Designing a minibinder against Spiroplasma RimM

This site on the Spiroplasma 16S rRNA processing protein RimM poses a mixed chemical problem. Its strands expose aliphatic and aromatic side chains, while nearby loops present charges and open backbone groups. A binder has to cover the greasy surface without leaving buried polar groups short of partners.

The target sequence is: MKDLLKIFKINKPHAIKGEVKATLLINIKDVEQLVNKVMFLQLPLLYQPVTLIKITLTNHSYILKFKEFNNINEVLAFKECYLLCQKADLELATVISQEDLTNFKVFYQDVVIGTLSHQFETKAHVVFEIQKTDQTKMMIPYVDEYVEQIDLIQQKVILKKVI

The starting design, a helical minibinder of 74 residues, is: MTIEELRKKIASLSKQINSYGLIIAGKPAPGADPYWLKGAANMSRSDLIFPRKFLIAEARRLAKQLKEAEEAAQ

In silico complex, binder last:
Amino acid sequence: MKDLLKIFKINKPHAIKGEVKATLLINIKDVEQLVNKVMFLQLPLLYQPVTLIKITLTNHSYILKFKEFNNINEVLAFKECYLLCQKADLELATVISQEDLTNFKVFYQDVVIGTLSHQFETKAHVVFEIQKTDQTKMMIPYVDEYVEQIDLIQQKVILKKVI
Amino acid sequence: MTIEELRKKIASLSKQINSYGLIIAGKPAPGADPYWLKGAANMSRSDLIFPRKFLIAEARRLAKQLKEAEEAAQ
Repeated sequence: MKDLLKIFKINKPHAIKGEVKATLLINIKDVEQLVNKVMFLQLPLLYQPVTLIKITLTNHSYILKFKEFNNINEVLAFKECYLLCQKADLELATVISQEDLTNFKVFYQDVVIGTLSHQFETKAHVVFEIQKTDQTKMMIPYVDEYVEQIDLIQQKVILKKVI
Repeated sequence: MTIEELRKKIASLSKQINSYGLIIAGKPAPGADPYWLKGAANMSRSDLIFPRKFLIAEARRLAKQLKEAEEAAQ
């Protein structure tokens, strides 16, 4: 079964023509690959299908334009909601080119459990060494079973599973 | 989530799953949210199959949570 992955958090409307300011939640090679992909806004009671037609990077955030919405009133309800995309539609960046992950906060079930202290390459995959808040260490393989996402802007590693 | 919030969310997901099923089958989806229809109109029928499966899985997960919450309240 294909998974829907949270790719942006919508922060607030931008300007008056239906644009929104958003924070990127994934490590992706090129954000332009997201244009015209099948996407959904996760609203409180509805998964709203949307088509992303424009992405503009500003400082540390993005401005998004959807095909379906053309004025600020249509996007007011999207504040603090997540934009989802099928994981299979994405070319994610590999962690190997991201050597500067040291000291990222590591989250499990929305709680900080430690920081990333080292990363190692093996023949099969990258392994994260996590210094937990209880002063113990945990080794997590960088594979889909264990790692949900890496956020380079907010400096977070989000885990699905722990050992 | 409270028991009432879980019931409301599951009911909403069930309605959406039905709307996806109707559109995939080439039928009208009366009562669907107008903005939902506007977004879905930009997608092929095959593009809607996976989102429908995703919603079914989420509804099952919430149904399990509701059962656990109802048992804990007794």

All structures and binding outcomes here come from computation, not measurement.

At the start, the binder's first helix runs along target P44 to Y47. Its second helix meets target Q48, P49 and the loop around E68, and its third covers target L4, F40 and Y47. Each step mutates the parent sequence, meaning the best binder so far.

Problem. What happens with P to Q at position 51 and R to E at position 61?

Solution. The pair brings a large predicted gain and enters the parent sequence. Binder Q51 rests on target F40 as proline did, and position 61 has no lasting contact either way. Binder D47 trades target V38 for a hydrogen bond to Q86, while binder D33 and W36 leave target L46. Removing proline may steady the third helix, but neither mutation is tested alone.

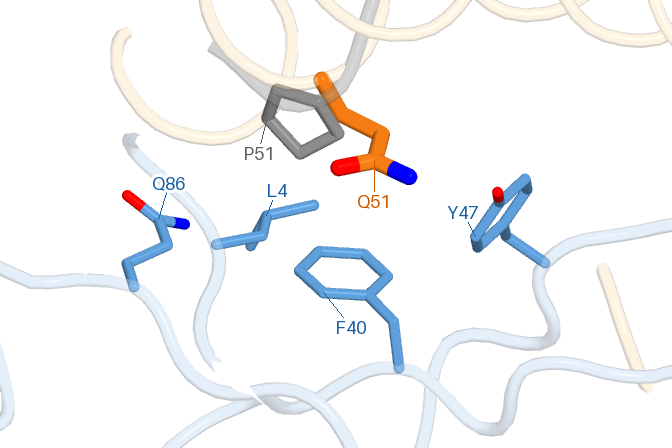
P to Q at position 51 near target L4, F40, Y47 and Q86, with the old side chain gray, the new one orange and target residues blue. The close-ups each come from a single predicted structure, whose polar contacts are dashed; only those that persist from model to model count as bonds in the text.

Problem. How does E to I at position 58 fare?

Solution. It is predicted to be severely damaging. Binder E58, in the third helix, hydrogen bonds to target Y47, which an isoleucine side chain cannot do. The variant has no reliable placement, so the cause remains uncertain.

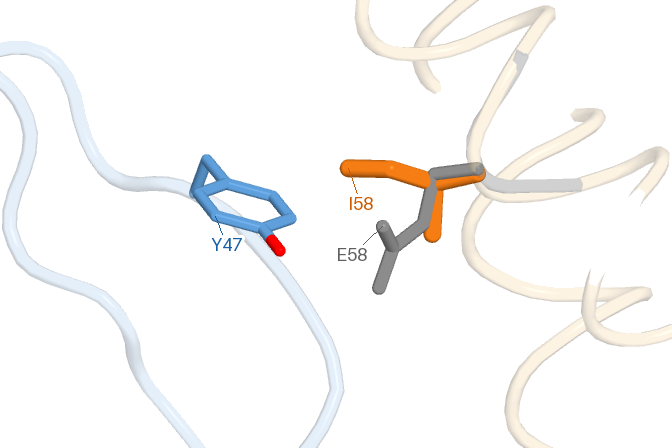
E to I at position 58, beside target Y47.

Problem. What follows from K to L at position 38?

Solution. The modelled interaction gets much weaker. Binder K38, in the second helix, lies against target E68, and the leucine variant finds no convincing fit. A positive charge probably suits this acidic neighbor.

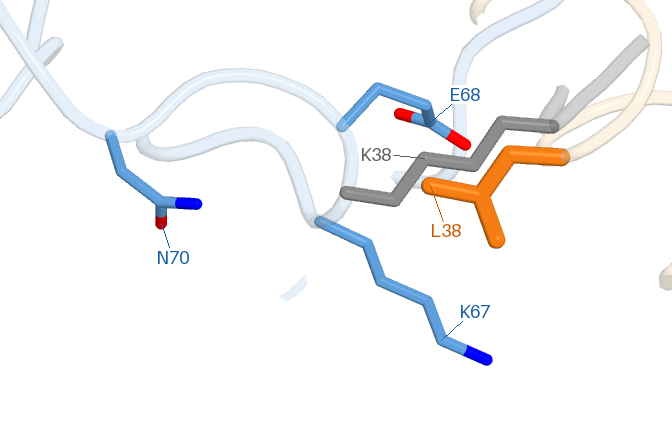
K to L at position 38, with target K67, E68 and N70.

Problem. What comes of N to A at position 42, Q to N at position 51 and F to W at position 54?

Solution. Together they are computed to be highly unfavorable. In the parent sequence, binder N42 hydrogen bonds to target K67, Q51 meets target F40, and F54 covers target L4 and Y47. The new complex is too uncertain to tell whether lost polarity, shorter reach or a larger ring is responsible.

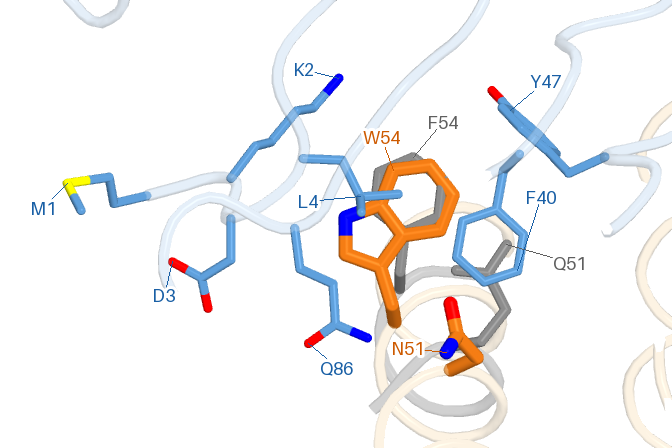
F to W at position 54 and Q to N at position 51, near target L4, F40 and Y47.

Problem. What about F to M at position 50 with L to I at position 55?

Solution. This step is expected to reduce affinity. Binder F50 lies against target D3 and Q86, whereas methionine only grazes Q86. Binder I55 keeps little of leucine's contact with target Y47, and binder Q16 loses its hydrogen bond to the target L45 backbone. Both replacements are hydrophobic, which suggests that shape matters too.

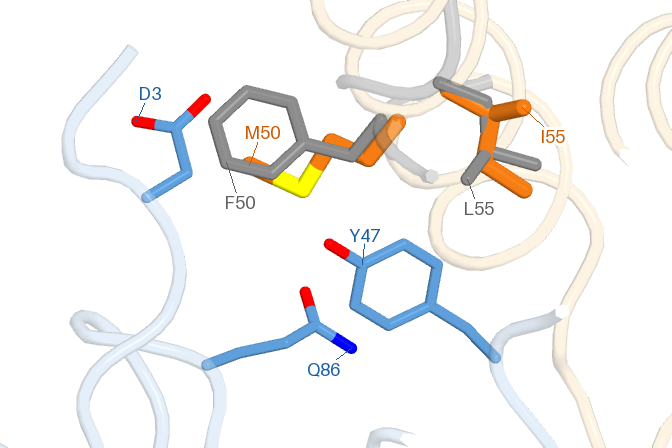
F to M at position 50 and L to I at position 55, with target D3, Y47 and Q86.

Problem. How do S to N at position 12, Y to H at position 35 and L to P at position 55 fare?

Solution. The predicted loss is large, with no dependable bound arrangement. Binder S12 normally hydrogen bonds to the target L45 backbone, Y35 engages target F69 and E74, and L55 meets target Y47. Proline could distort the third helix, though any of these mutations may contribute.

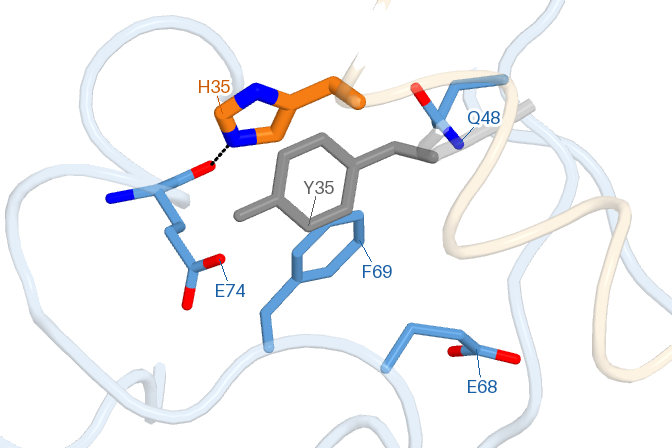
Y to H at position 35, among target Q48, E68, F69 and E74.

Problem. What is the effect of G to L at position 39 with A to M at position 40?

Solution. They are predicted to be very damaging. Binder G39 and A40, in the second helix, both brush target P49, and the glycine also skims target Q48 and E68. The variant cannot be placed with confidence, perhaps because there is too little room for the added bulk.

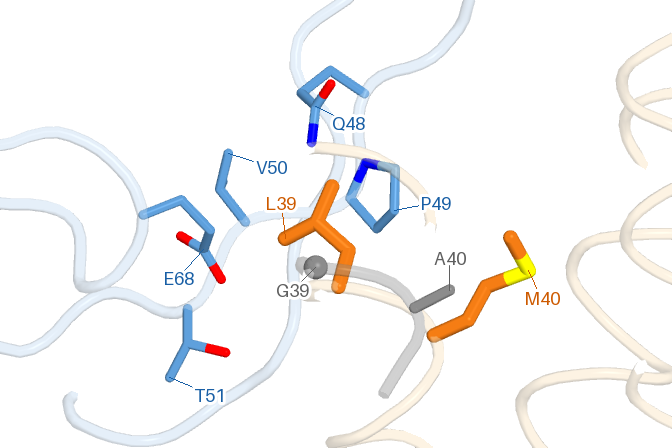
G to L at position 39 and A to M at position 40, near target Q48, P49 and E68.

Problem. What does L to K at position 55 do?

Solution. It is expected to reduce affinity sharply. Binder L55 offers a nonpolar surface to target Y47, and with lysine no clear binding mode emerges. Holding a charge in this hydrophobic contact is plausibly costly.

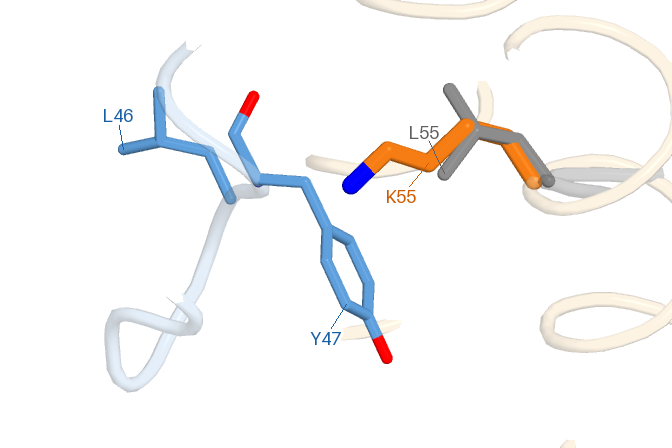
L to K at position 55, beside target L46 and Y47.

Problem. How does Q to D at position 51 compare with the parent sequence?

Solution. It is computed to be strongly unfavorable. Binder Q51 lays a neutral side chain on target F40. Aspartate is shorter, charged and less suited to a helix, and any of these could matter, but its contacts cannot be reliably modelled.

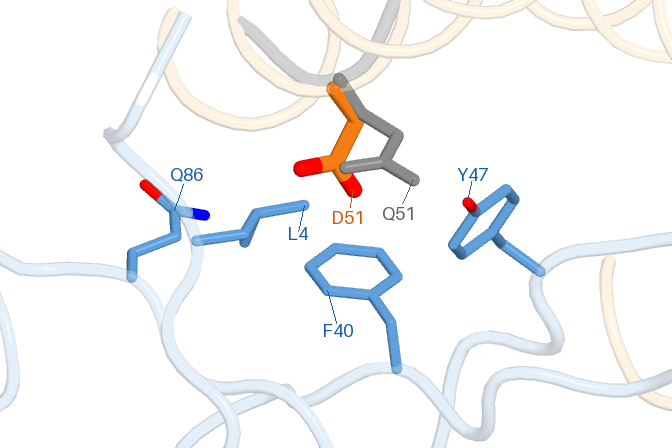
Q to D at position 51, with target L4, F40, Y47 and Q86.

Problem. What results from Q to E at position 16 and N to T at position 42?

Solution. A large predicted loss follows, leaving the binder's position unresolved. Binder Q16 hydrogen bonds to the target backbone at L45 and Y47, and glutamate lacks its amide donor. Threonine may also disturb the bond from binder N42 to target K67. The two effects cannot be separated.

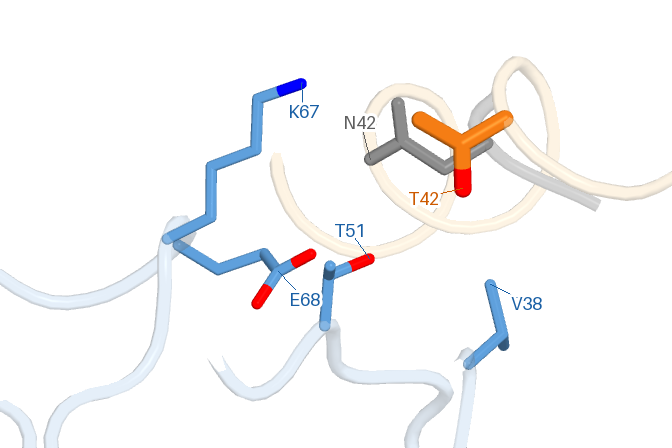
N to T at position 42, near target V38, T51, K67 and E68.

Problem. What happens with A to V at position 40?

Solution. The modelled interaction gets stronger, and V40 joins the parent sequence. Like alanine, this second-helix valine only brushes target P49. A little more nonpolar surface may help, but the contacts do not explain the gain.

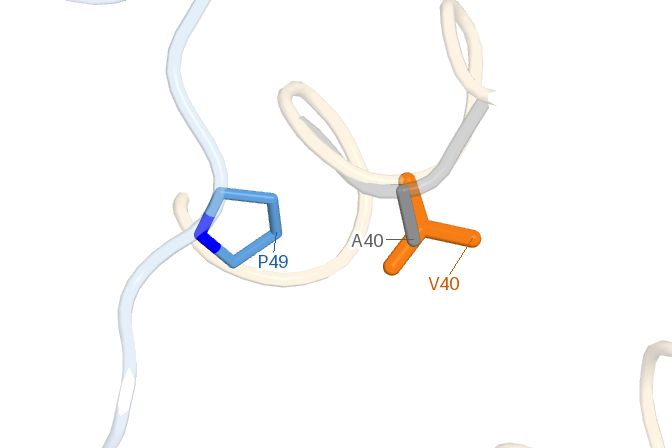
A to V at position 40, beside target P49.

Problem. What follows from G to Q at position 39 and M to D at position 43?

Solution. The pair is predicted to be heavily damaging and yields no trustworthy complex. Binder M43 reaches from a loop onto target V38, F40 and P49, a greasy patch unlikely to welcome a carboxylate. Glutamine may also crowd the spot where binder G39 approaches target P49 and E68.

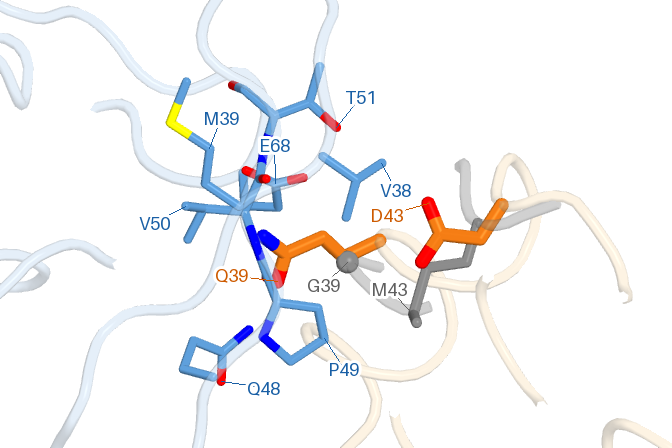
M to D at position 43 and G to Q at position 39, near target V38, P49 and E68.

Problem. How do K to A at position 8, I to V at position 10 and D to L at position 47 fare?

Solution. They are predicted to be tolerated, with no real change, so the parent sequence stays. In the first helix, position 8 still grazes target L45 and position 10 has no regular partner. Binder L47, in the third helix, exchanges a hydrogen bond to target Q86 for packing against V38, F40 and Q86, while binder M43 loses target V38. These effects may cancel.

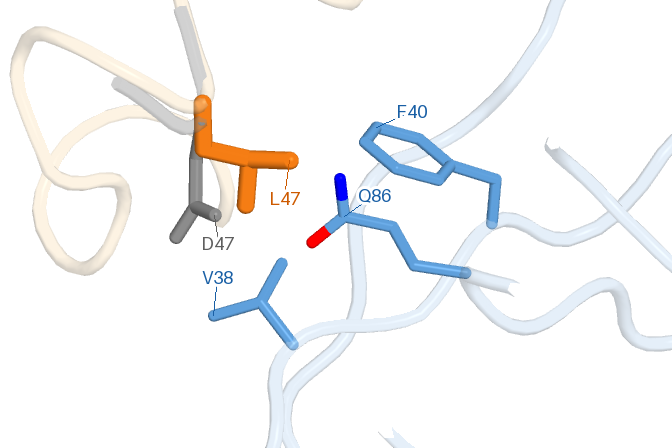
D to L at position 47, with target V38, F40 and Q86.

Problem. What if I to V at position 10 and D to L at position 47 come with L to A at position 62?

Solution. Predicted binding is about the same, and the mutations are not kept. Binder L47 makes the same exchange, positions 10 and 62 lack persistent target contacts, and binder K9 slips off target L45. More packing does not by itself ensure a better design.

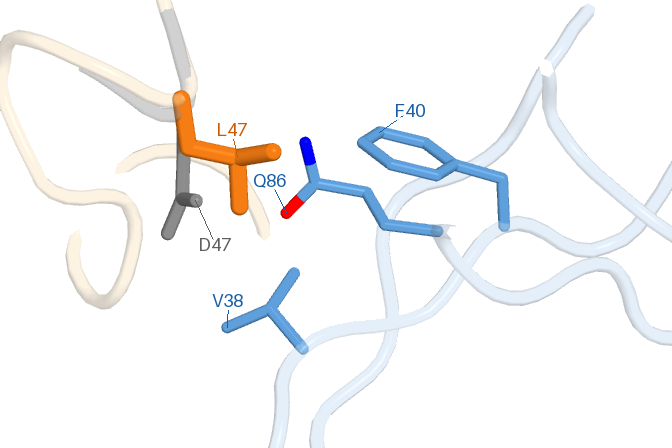
Target V38, F40 and Q86 around D to L at position 47.

Problem. What comes of K to S at position 9, N to S at position 42 and L to I at position 55?

Solution. The modelled interaction gets far weaker. Binder S42 hydrogen bonds to target T51 and K67, but lacks asparagine's packing against K67. Binder S9 and I55 retain only glancing contact with target L45 and Y47, respectively. Looser packing is a plausible cause, and the recurrence of I55 in a losing step makes it a suspect.

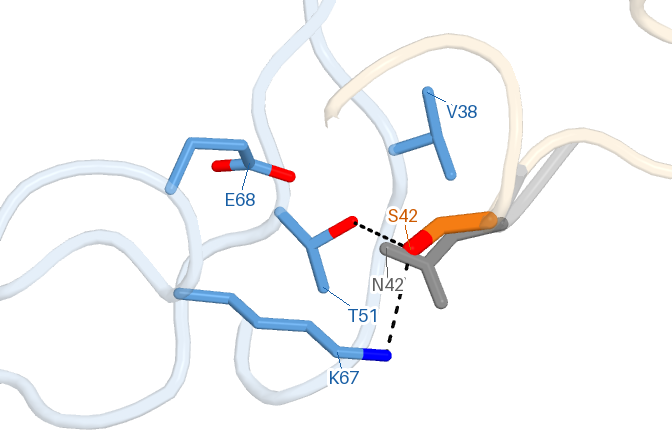
N to S at position 42, with target V38, T51, K67 and E68.

Problem. What is the effect of K to F at position 15, D to L at position 47 and Q to E at position 65?

Solution. The set is predicted to be advantageous, and all three pass into the parent sequence. Binder L47 again gives up aspartate's hydrogen bond to cover target V38, F40 and Q86, while binder N42 stops packing against target K67. Positions 15 and 65 have no consistent target contact before or after. Since L47 also appears in neutral steps, the contacts alone do not account for this gain.

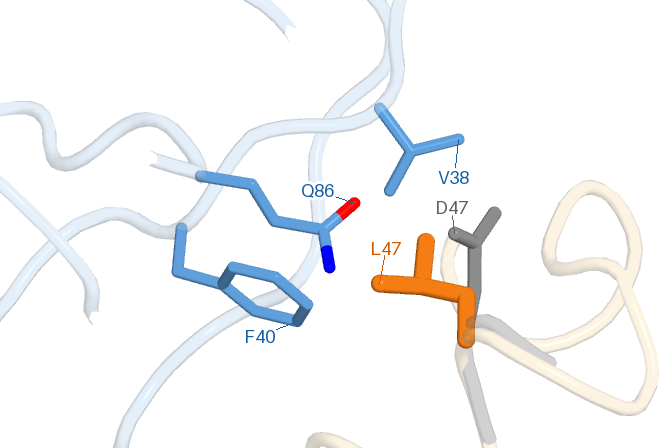
D to L at position 47, beside target V38, F40 and Q86.

Problem. What does G to L at position 39 do on its own?

Solution. It causes a large predicted loss. Binder G39 sits close to target Q48, P49 and E68, and with leucine the binder finds no settled position. Every replacement tried here accompanies a large loss, suggesting that this close approach leaves no room for a bulky side chain.

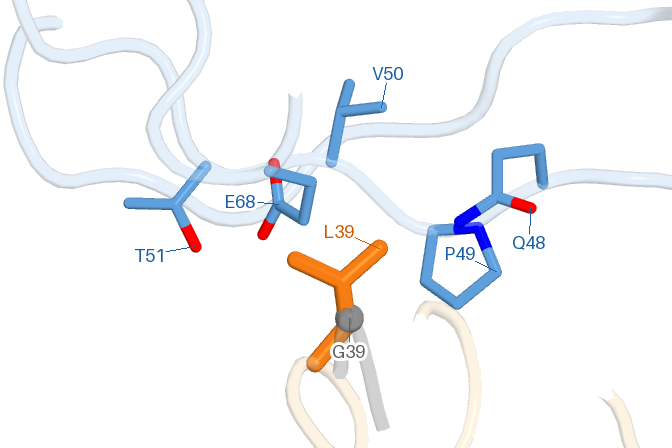
G to L at position 39, near target Q48, P49 and E68.

Problem. How about K to A at position 8 with K to I at position 9?

Solution. The pair is computed to be roughly neutral, and the parent sequence is retained. Position 8 still skims target L45. Binder I9 leans on that same leucine, perhaps compensating for lysine's lost hydrogen bond to the target P44 backbone. Hydrogen bonds from binder N42 to target T51 and from binder E58 to target Y47 also disappear, so the value of E58 may lie partly outside that bond.

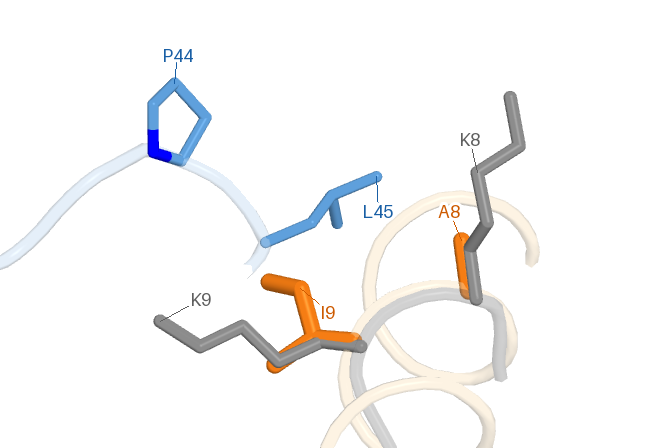
K to I at position 9 and K to A at position 8, with target P44 and L45.

Problem. What results from Q to Y at position 51 and F to Y at position 54?

Solution. They are expected to reduce affinity greatly. Binder Y51 reaches target L4 and Y47 as well as F40, Y54 keeps phenylalanine's contacts with target L4 and Y47, and binder N42 regains packing against target K67. However, the binder shifts on the target, which suggests that the added bulk is accommodated at a cost to the overall fit.

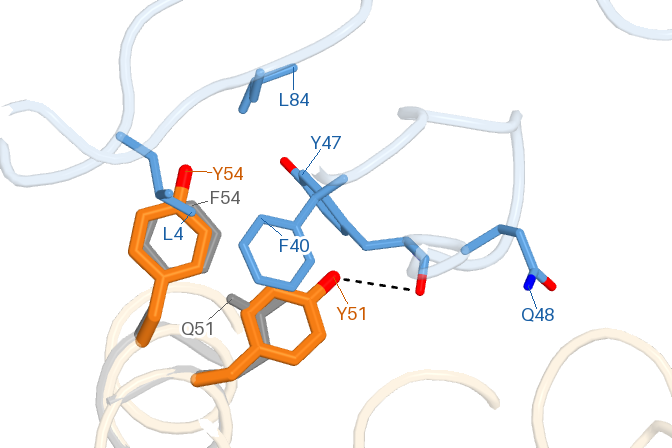
Q to Y at position 51 and F to Y at position 54, near target L4, F40 and Y47.

The best design overall comes from the sixteenth step and is predicted to bind far better than the start. It carries F15, V40, L47, Q51, E61 and E65.

Its sequence is: MTIEELRKKIASLSFQINSYGLIIAGKPAPGADPYWLKGVANMSRSLLIFQRKFLIAEARELAKELKEAEEAAQ

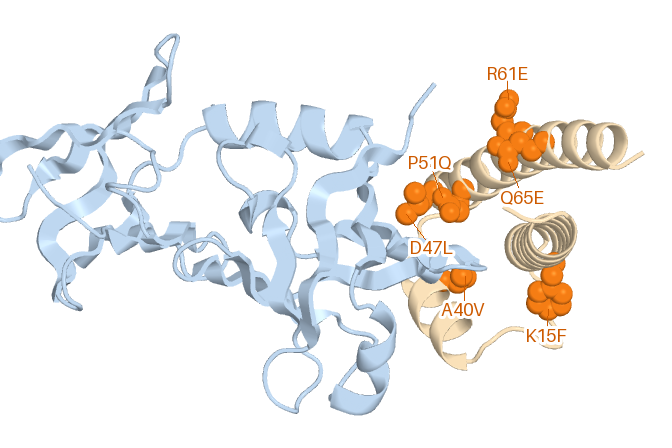
The whole final complex, with the target pale blue, the binder pale orange and side chains that differ from the start as orange spheres.

The predictions favor a binder that covers the target's hydrophobic strands with well-fitted side chains. Binder M43 and L47 lie over target V38 and F40, aromatic F50 and F54 meet target L4, and L55 rests on target Y47. Neutral glutamine suits binder position 51, and the approach to target P49 favors glycine at binder position 39 with valine at 40.

Around this core, the favored design keeps polar partners: binder S12 and Q16 for the target backbone, the backbones of binder Y35 and W36 for target Q48, and the Y35 side chain for target E74. Binder K38 faces target E68, N42 meets target K67, and E58 lies by target Y47. Of these, only K38 and E58 are tested singly. Binder positions 8 and 9 appear more forgiving, at least toward alanine and isoleucine, respectively. The predictions argue against bulk at binder position 39, aspartate at 51, lysine at 55 and aliphatic replacements at 38 or 58. Less directly, they also disfavor an acid at 43, isoleucine or proline at 55, and larger aromatic side chains at 51 and 54.